# Side-chain requirements for a minibinder against XerD

An arginine projecting from a helix of the gammaproteobacterial tyrosine recombinase XerD marks the site considered here, placing a positive charge beside a stretch of alanines, serines and leucines. A 69-residue, three-helix minibinder lays its first helix along this surface. All structures and outcomes come from computation, and none has been checked by experiment.

Target sequence: MQQQDSALIEQFLDALWIERNLAENTLASYRLDLQALAGWLALNNRSLLQAEALDLQAFLAERVEGGYKATSSARLLSAMRRLFQYLNREKMRADDPTALLASPKLPQRLPKDLSEAQVEALLQAPLRRSTVGAA

Starting binder: SREELADTLYGIRVAADATVPFMDLETAEEQREFIEEFKAFARRDGVPPATRRVYNEQIEVFEEALRRR

Predicted starting complex, target first:
Amino acid sequence: MQQQDSALIEQFLDALWIERNLAENTLASYRLDLQALAGWLALNNRSLLQAEALDLQAFLAERVEGGYKATSSARLLSAMRRLFQYLNREKMRADDPTALLASPKLPQRLPKDLSEAQVEALLQAPLRRSTVGAA
Amino acid sequence: SREELADTLYGIRVAADATVPFMDLETAEEQREFIEEFKAFARRDGVPPATRRVYNEQIEVFEEALRRR
């Protein structure tokens, strides 16, 4: 991990602690997740400020293929989104490389009377189309 | 398989996006309601099996977080 990335991670976590009043366990988990990201980026000759969307996708896919729990990867992704939104907000980056990783916005409450088609349109969940009958 | 990997990654993106709103809710009652809504979301027809597995695992994370409040 590059030394400047260690400093950025700590700066971000301090800001997050002040702004969101998150628990110390959550901040500690985010630190470990972001340190793992920065370490992986350094092996690929990139810093957090240089990370591209494809780098972040590759790292996430590697963890899933390497057998990491999906919930650990979801926590990692949420930490990444907060970090890069912070860096973009503070003008340390001109972009947010996690923007292409966003899912559909979840409603605050899911209406229980919506048709399945309406729910799918709201959430853009992947749906498998089966052609198995003839094949 | 590549299809299962894609379905898993999609579920991970949804689970990550659900985590921030869940953590920003101020009361246990609000968090409990969120969890019930996410359970209903996870049960709907057409959700790929790998995606649904991710949702179910994330529900357990949310329930544990609520118990520790």

That arginine, target Arg81, pairs with binder Asp17. Each step edits the baseline, meaning the best design so far. Edited residues always belong to the binder.

## 1. p.Val54Trp

Val54, on the third helix, rests against target Ala70. Replacing it with tryptophan brings a large predicted loss. The variant has no reliable placement, probably because an indole ring needs more room than this contact allows.

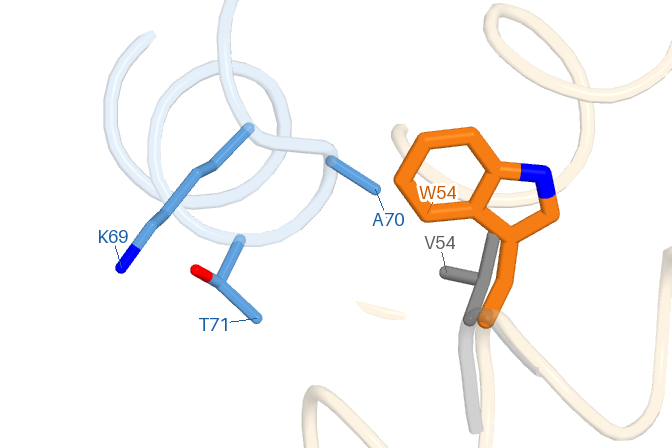
The p.Val54Trp edit beside target Ala70 and Thr71, with the old side chain gray, the new one orange and target residues blue. Here and below, any dashes link polar atoms that lie close in one sampled model; the text follows the consensus of the predictions, so the two can differ.

## 2. p.Gln58Trp

Tryptophan next replaces Gln58, which grazes target Thr71 and Ala74. The modelled interface deteriorates sharply. No convincing complex forms, again suggesting limited space under the third helix.

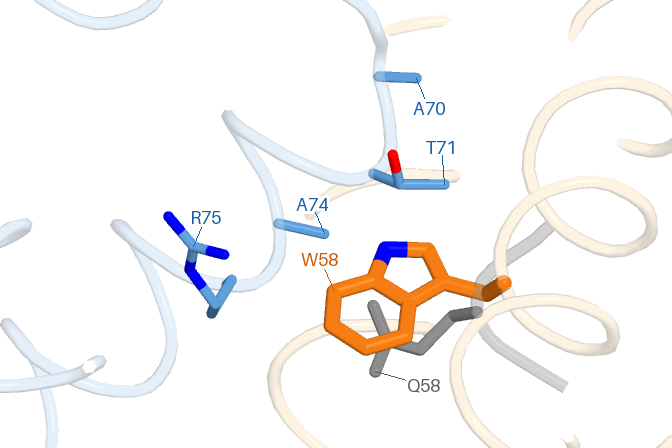
The p.Gln58Trp edit near target Thr71 and Ala74.

## 3. p.Val14Ala

Val14, a first-helix residue in faint contact with target Ser103, is trimmed to alanine. The prediction is essentially unchanged, and the baseline stays. The binder shifts and Ala14 has no lasting partner, so the valine seems to contribute little.

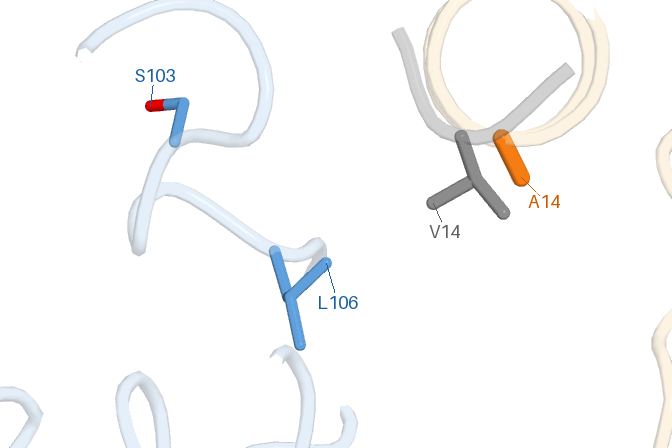
The p.Val14Ala edit with target Ser103 and Leu106.

## 4. p.Ile12Met, p.Val14Gln and p.Glu37Asp

Ile12 sits against target Ala70, Ser73 and Ala74, Val14 skims Ser103, and second-helix Glu37 forms a salt bridge with target Arg109. Editing all three gives a large predicted loss. The binder cannot be placed with confidence. Losing the compact isoleucine may matter, but its effect is not isolated.

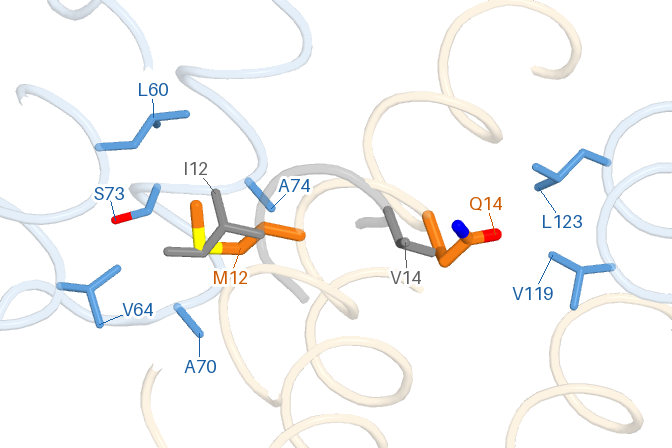
The p.Ile12Met and p.Val14Gln edits, with target residues including Ala70, Ser73 and Ala74.

## 5. p.Leu9Arg and p.Glu37Asn

Arginine replaces Leu9, which covers target Leu60, Ala61 and Val64, while Glu37, the partner of target Arg109, becomes neutral. The modelled interface deteriorates severely. No dependable pose remains, plausibly because a charge enters a nonpolar patch, a salt bridge disappears, or both.

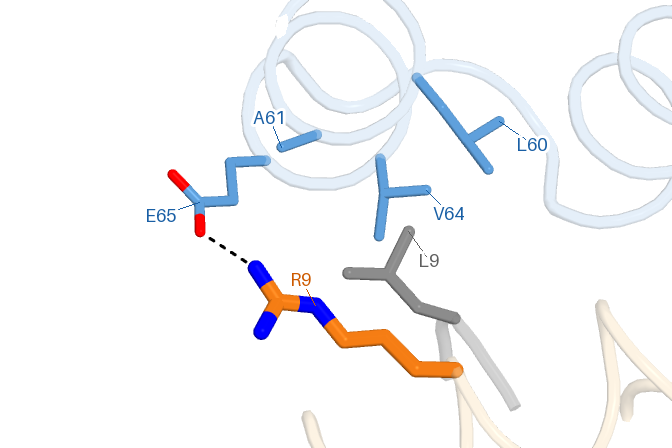
The p.Leu9Arg edit against target Leu60, Ala61 and Val64.

## 6. p.Arg13Ile, p.Arg43Lys and p.Asp45Met

Arg13 lies on target Leu77 and Leu101, second-helix Arg43 has no stable partner, and loop residue Asp45 brushes target Glu116. The result is a predicted gain, and all three edits enter the baseline.

In a shifted pose, Ile13 meets target Leu77, Leu114 and Leu122. Binder Thr19 gains contact with target Ser78, and binder Phe34 with target Leu110. Lys43 and Met45 make no steady contact, so a better match between isoleucine and the leucines is the likeliest explanation, though it is not tested alone.

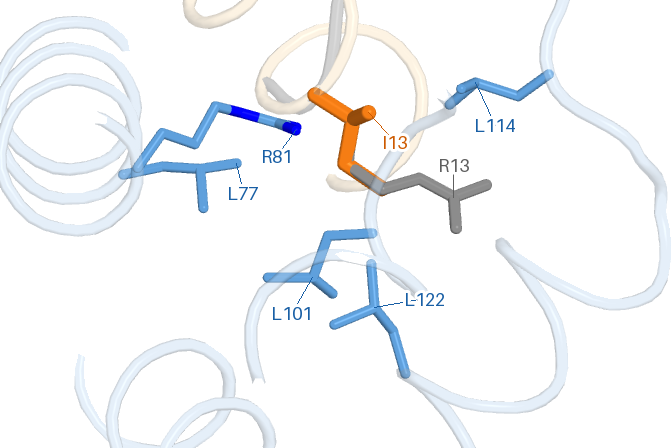
The p.Arg13Ile edit among target Leu77, Leu101, Leu114 and Leu122.

## 7. p.Glu37Asp and p.Phe41Leu

Two second-helix residues shrink: Glu37, paired with target Arg109, and Phe41, lightly touching target Leu110 and Pro111. A predicted loss follows. Asp37 has no partner, Leu41 only grazes target Leu122, and binder Phe34 and Phe38 leave Leu110 as the pose moves. The shorter acid may fail to reach the arginine.

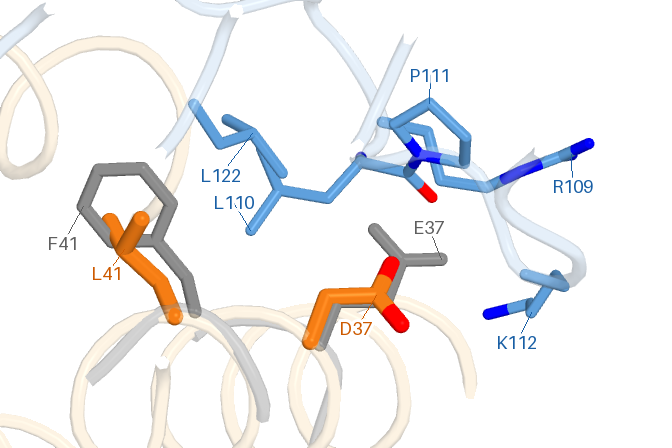
The p.Glu37Asp and p.Phe41Leu edits near target Arg109, Leu110 and Leu122.

## 8. p.Ala16Leu

Leucine replaces Ala16, which nestles against target Ala74 and Leu77. The predicted loss is large. No credible pose emerges, suggesting that the helices approach too closely here for much more than a methyl group.

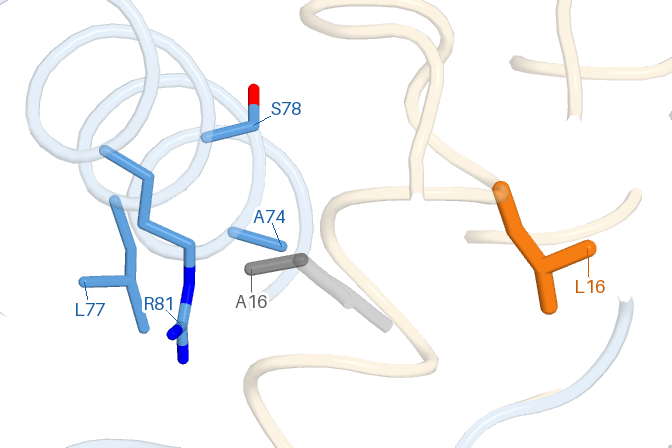
The p.Ala16Leu edit facing target Ala74, Leu77 and Ser78.

## 9. p.Phe34Leu and p.Phe41Tyr

Phe34 leans on target Leu110, while Phe41 just reaches Leu110 and Pro111. With leucine and tyrosine in their places, the modelled interface deteriorates greatly. Placement becomes uncertain; either the lost ring or the added hydroxyl could disturb packing around the second helix.

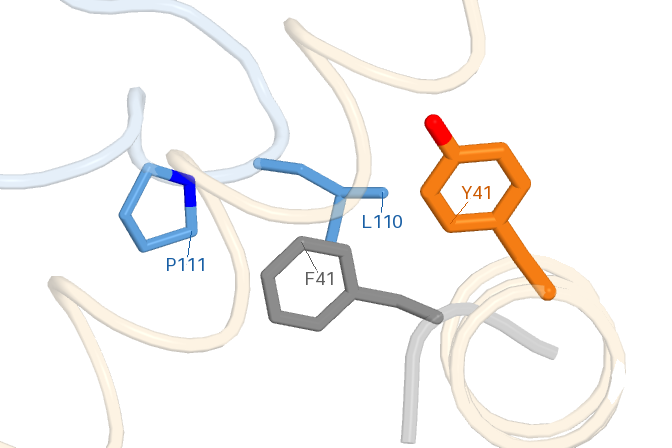
The p.Phe41Tyr edit beside target Leu110 and Pro111.

## 10. p.Leu5Trp, p.Ala15His and p.Phe34Tyr

Three side chains grow: Leu5 on target Val64, Glu65 and Leu123, Ala15 at the edge of target Ala74, and Phe34 on target Leu110. Together they cause a large predicted loss. The complex is no longer well defined, perhaps through crowding, although no single edit can be blamed.

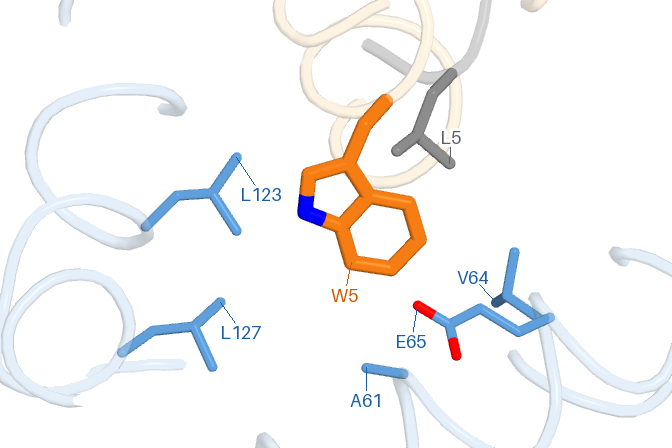
The p.Leu5Trp edit near target Val64, Glu65 and Leu123.

## 11. p.Ala6Arg and p.Ala16Met

Long side chains replace Ala6, which contacts target Leu123, and Ala16, which contacts target Ala74 and Leu77. The modelled interface deteriorates steeply. The absence of a reliable pose echoes step 8 and fits a size limit at position 16, though Arg6 may contribute.

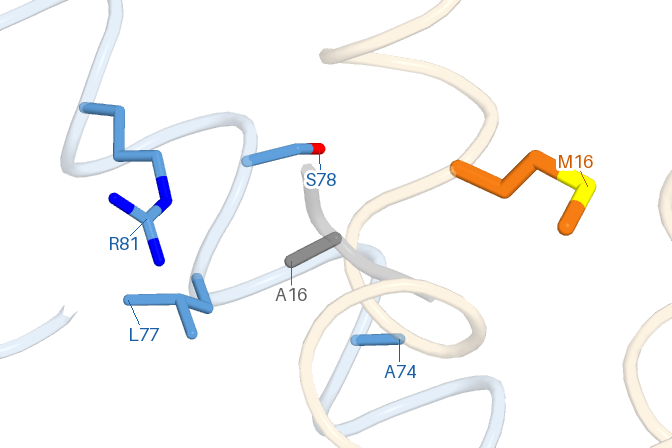
The p.Ala16Met edit with target Ala74, Leu77 and Arg81.

## 12. p.Tyr10Phe and p.Glu37Ile

Tyr10 hydrogen-bonds to target Asp113 and the Leu114 backbone and lies against Leu114 and Val119; Glu37 pairs with target Arg109. Removing both polar groups yields a predicted loss.

Phe10 merely brushes target Leu106, and Ile37 has no steady contact. The shifted binder gains a hydrogen bond from its Ala16 backbone to target Ser78 but loses packing on target Thr26 and Leu110. The polar groups may have helped hold the earlier orientation.

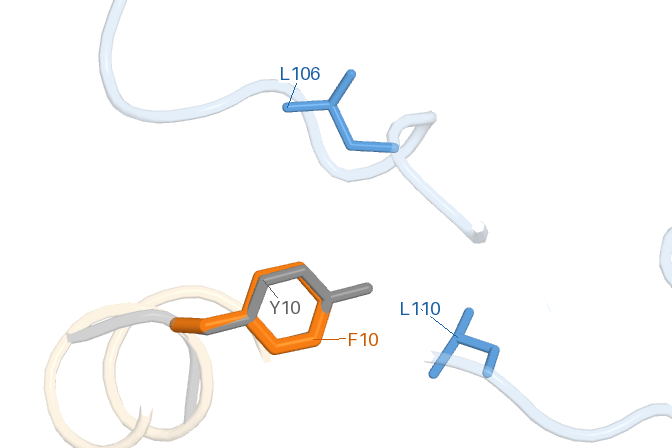
The p.Tyr10Phe edit with target Leu106 and Leu110.

## 13. p.Val20Met

Val20, late in the first helix and loosely touching target Ser78 and Arg82, becomes methionine. On this baseline the predicted loss is large. No trustworthy pose is obtained, so contacts cannot explain the result.

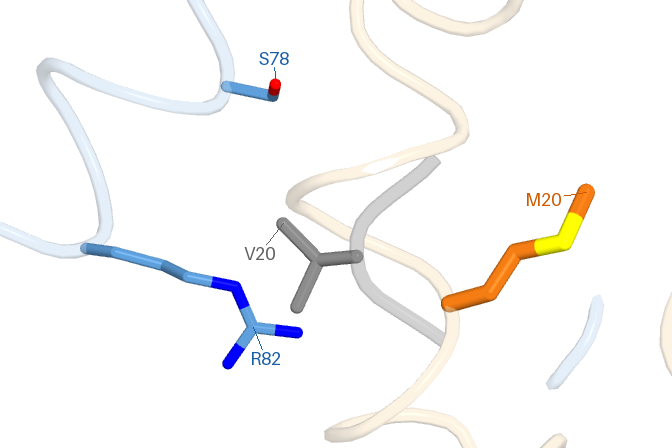
The p.Val20Met edit beside target Ser78 and Arg82.

## 14. p.Ala15Leu, p.Asp24Glu and p.Glu33Lys

Ala15 skims target Ala74, Asp24 pairs with target Arg82, and Glu33 has no regular partner. After these edits the modelled interface deteriorates heavily.

Several contacts nevertheless appear: Leu15 presses on Ala74, Glu24 bridges target Arg20 and Arg82, binder Gln58 meets target Thr71, and the Ala16 backbone bonds to target Ser78. Meanwhile, binder Ala16 and Thr19 lose their packing against Ala74 and Ser78, respectively. This exchange does not readily explain so large a loss.

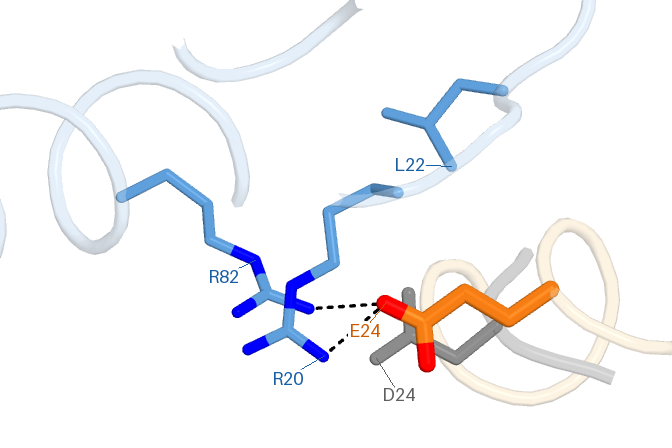
The p.Asp24Glu edit with target Arg20, Leu22 and Arg82.

## 15. p.Met23Glu

Glutamate replaces Met23, which lies against target Leu22 and Thr26 near the end of the binder's first helix. The modelled interface improves greatly, and the edit joins the baseline.

Glu23 hydrogen-bonds to target Tyr30 and forms a salt bridge with Arg82. The pose shifts, bringing binder Asp24 against target Arg20 and lifting binder Phe34 and Phe38 off target Leu110. A carboxylate apparently suits this arginine-rich corner well enough to outweigh the lost packing.

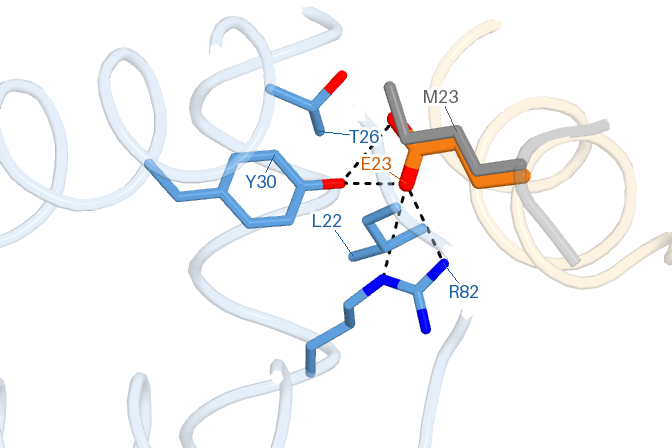
The p.Met23Glu edit among target Leu22, Thr26, Tyr30 and Arg82.

## 16. p.Ile12Phe, p.Glu23Asp and p.Leu25Phe

This step enlarges Ile12, seated on target Ala70, Ser73 and Ala74, and shortens Glu23, bonded to target Tyr30 and Arg82. It also changes loop residue Leu25, which grazes target Arg109. A large predicted loss results. The binder finds no secure position, possibly from crowding at position 12 or insufficient reach at 23.

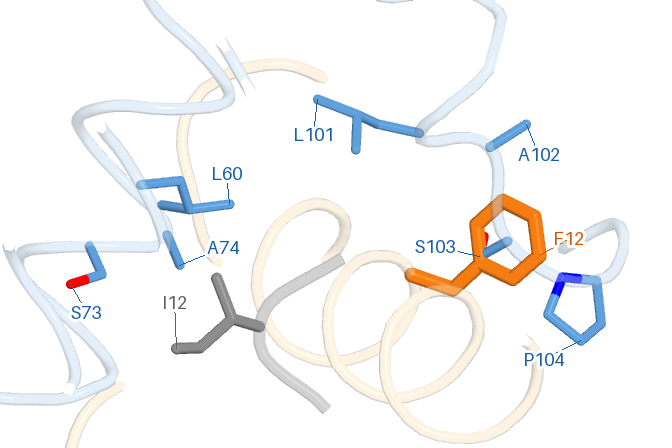
The p.Ile12Phe edit near target Leu60, Ser73 and Ala74.

## 17. p.Leu5Asn, p.Glu33Gln and p.Glu37Lys

Leu5, on target Val64 and Glu65, turns polar; unpartnered Glu33 turns neutral; and Glu37, opposite target Arg109, reverses charge. The modelled interface deteriorates drastically. No clear pose survives, which could reflect lost nonpolar packing, repulsion from the arginine, or both.

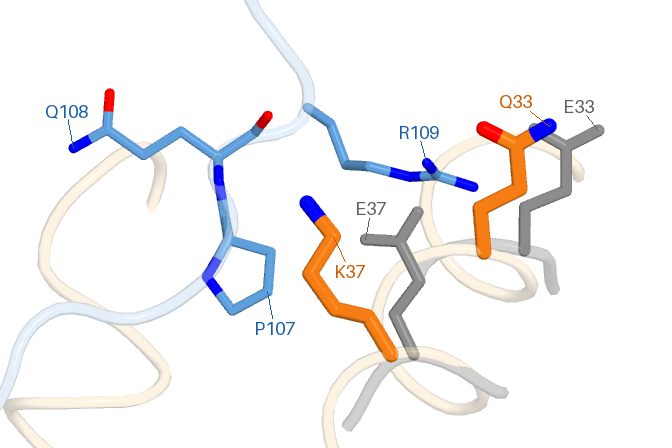
The p.Glu37Lys and p.Glu33Gln edits near target Pro107, Gln108 and Arg109.

## 18. p.Val20Met and p.Pro21Ile

Val20 now rests on target Ser78 and Arg82, with a backbone hydrogen bond to the latter, while Pro21 has no consistent target contact. Changing both produces a predicted gain, and both are carried forward.

Met20 keeps those contacts and adds target Arg81, while Ile21 brushes target Arg109. As the pose adjusts, binder Ile13 reaches target Leu101, Glu23 meets target Thr26, and Ala16 trades packing on Ser78 for a backbone hydrogen bond. The contrast with step 13 suggests that methionine depends on context: Glu23, the replacement of a helix-distorting proline, or both may let it fit.

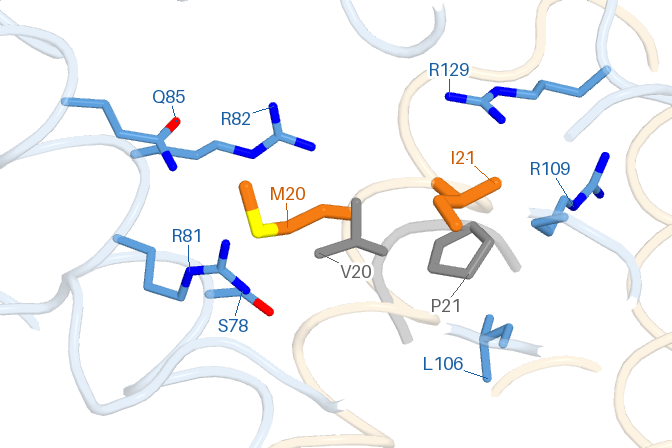
The p.Val20Met and p.Pro21Ile edits with target Ser78, Arg81, Arg82 and Arg109.

## 19. p.Ala15Arg, p.Met20Tyr and p.Arg44Gln

Ala15 lightly touches target Ala74, Met20 spans target Ser78, Arg81 and Arg82, and Arg44 lacks a steady partner. Their replacement brings a large predicted loss. No reliable arrangement is found. A rigid ring may fit poorly at position 20, or arginine may crowd position 15.

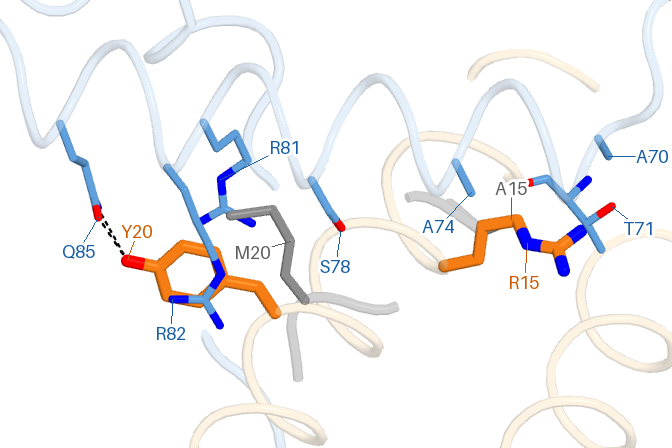
The p.Met20Tyr and p.Ala15Arg edits near target Ala74, Ser78, Arg81 and Arg82.

## What the target asks of a binder

The best design comes from step 18 and represents a large predicted gain over the start. It carries p.Arg13Ile, p.Val20Met, p.Pro21Ile, p.Met23Glu, p.Arg43Lys and p.Asp45Met, and its interface is modelled with confidence.

Final binder: SREELADTLYGIIVAADATMIFEDLETAEEQREFIEEFKAFAKRMGVPPATRRVYNEQIEVFEEALRRR

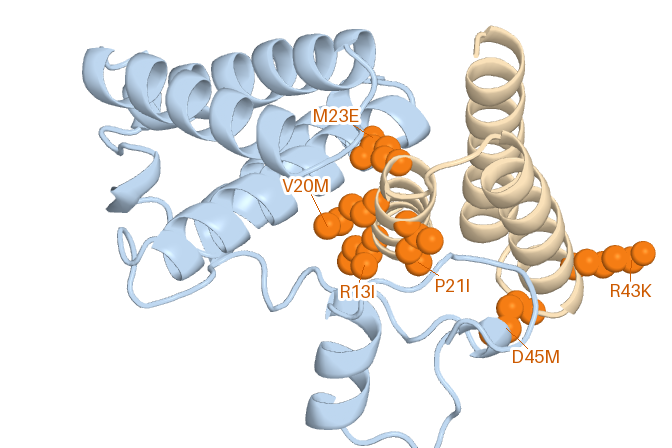
The final complex, with the target pale blue, the binder pale orange and side chains that differ from the start as orange spheres.

The predictions favor a first helix that begins its contact face with aliphatic residues. Binder Leu5, Leu9, Ile12 and Ile13, assisted by Thr8, cover the surface around target Leu60, Val64, Ala74, Leu77 and Leu101. Alanine is preferred at position 16, and methionine suits position 20 in the company of Ile21 and Glu23.

Farther along, they favor acids. Binder Asp17 engages target Arg81 and Ser103, Asp24 engages target Arg20 and Arg82, and Glu23, the only edit to give a predicted gain alone, links target Tyr30 and Arg82. On the third helix, Val54, Gln58 and Val61 supply moderately sized side chains against target Ala70 and Thr71.

The predictions disfavor bulk at position 16 and tryptophan at 54 or 58. Every variant that replaces Leu5, Leu9, Ile12, Ala15 or Glu37 also shows a predicted loss, but always alongside other edits, so the case for keeping each of these is less direct.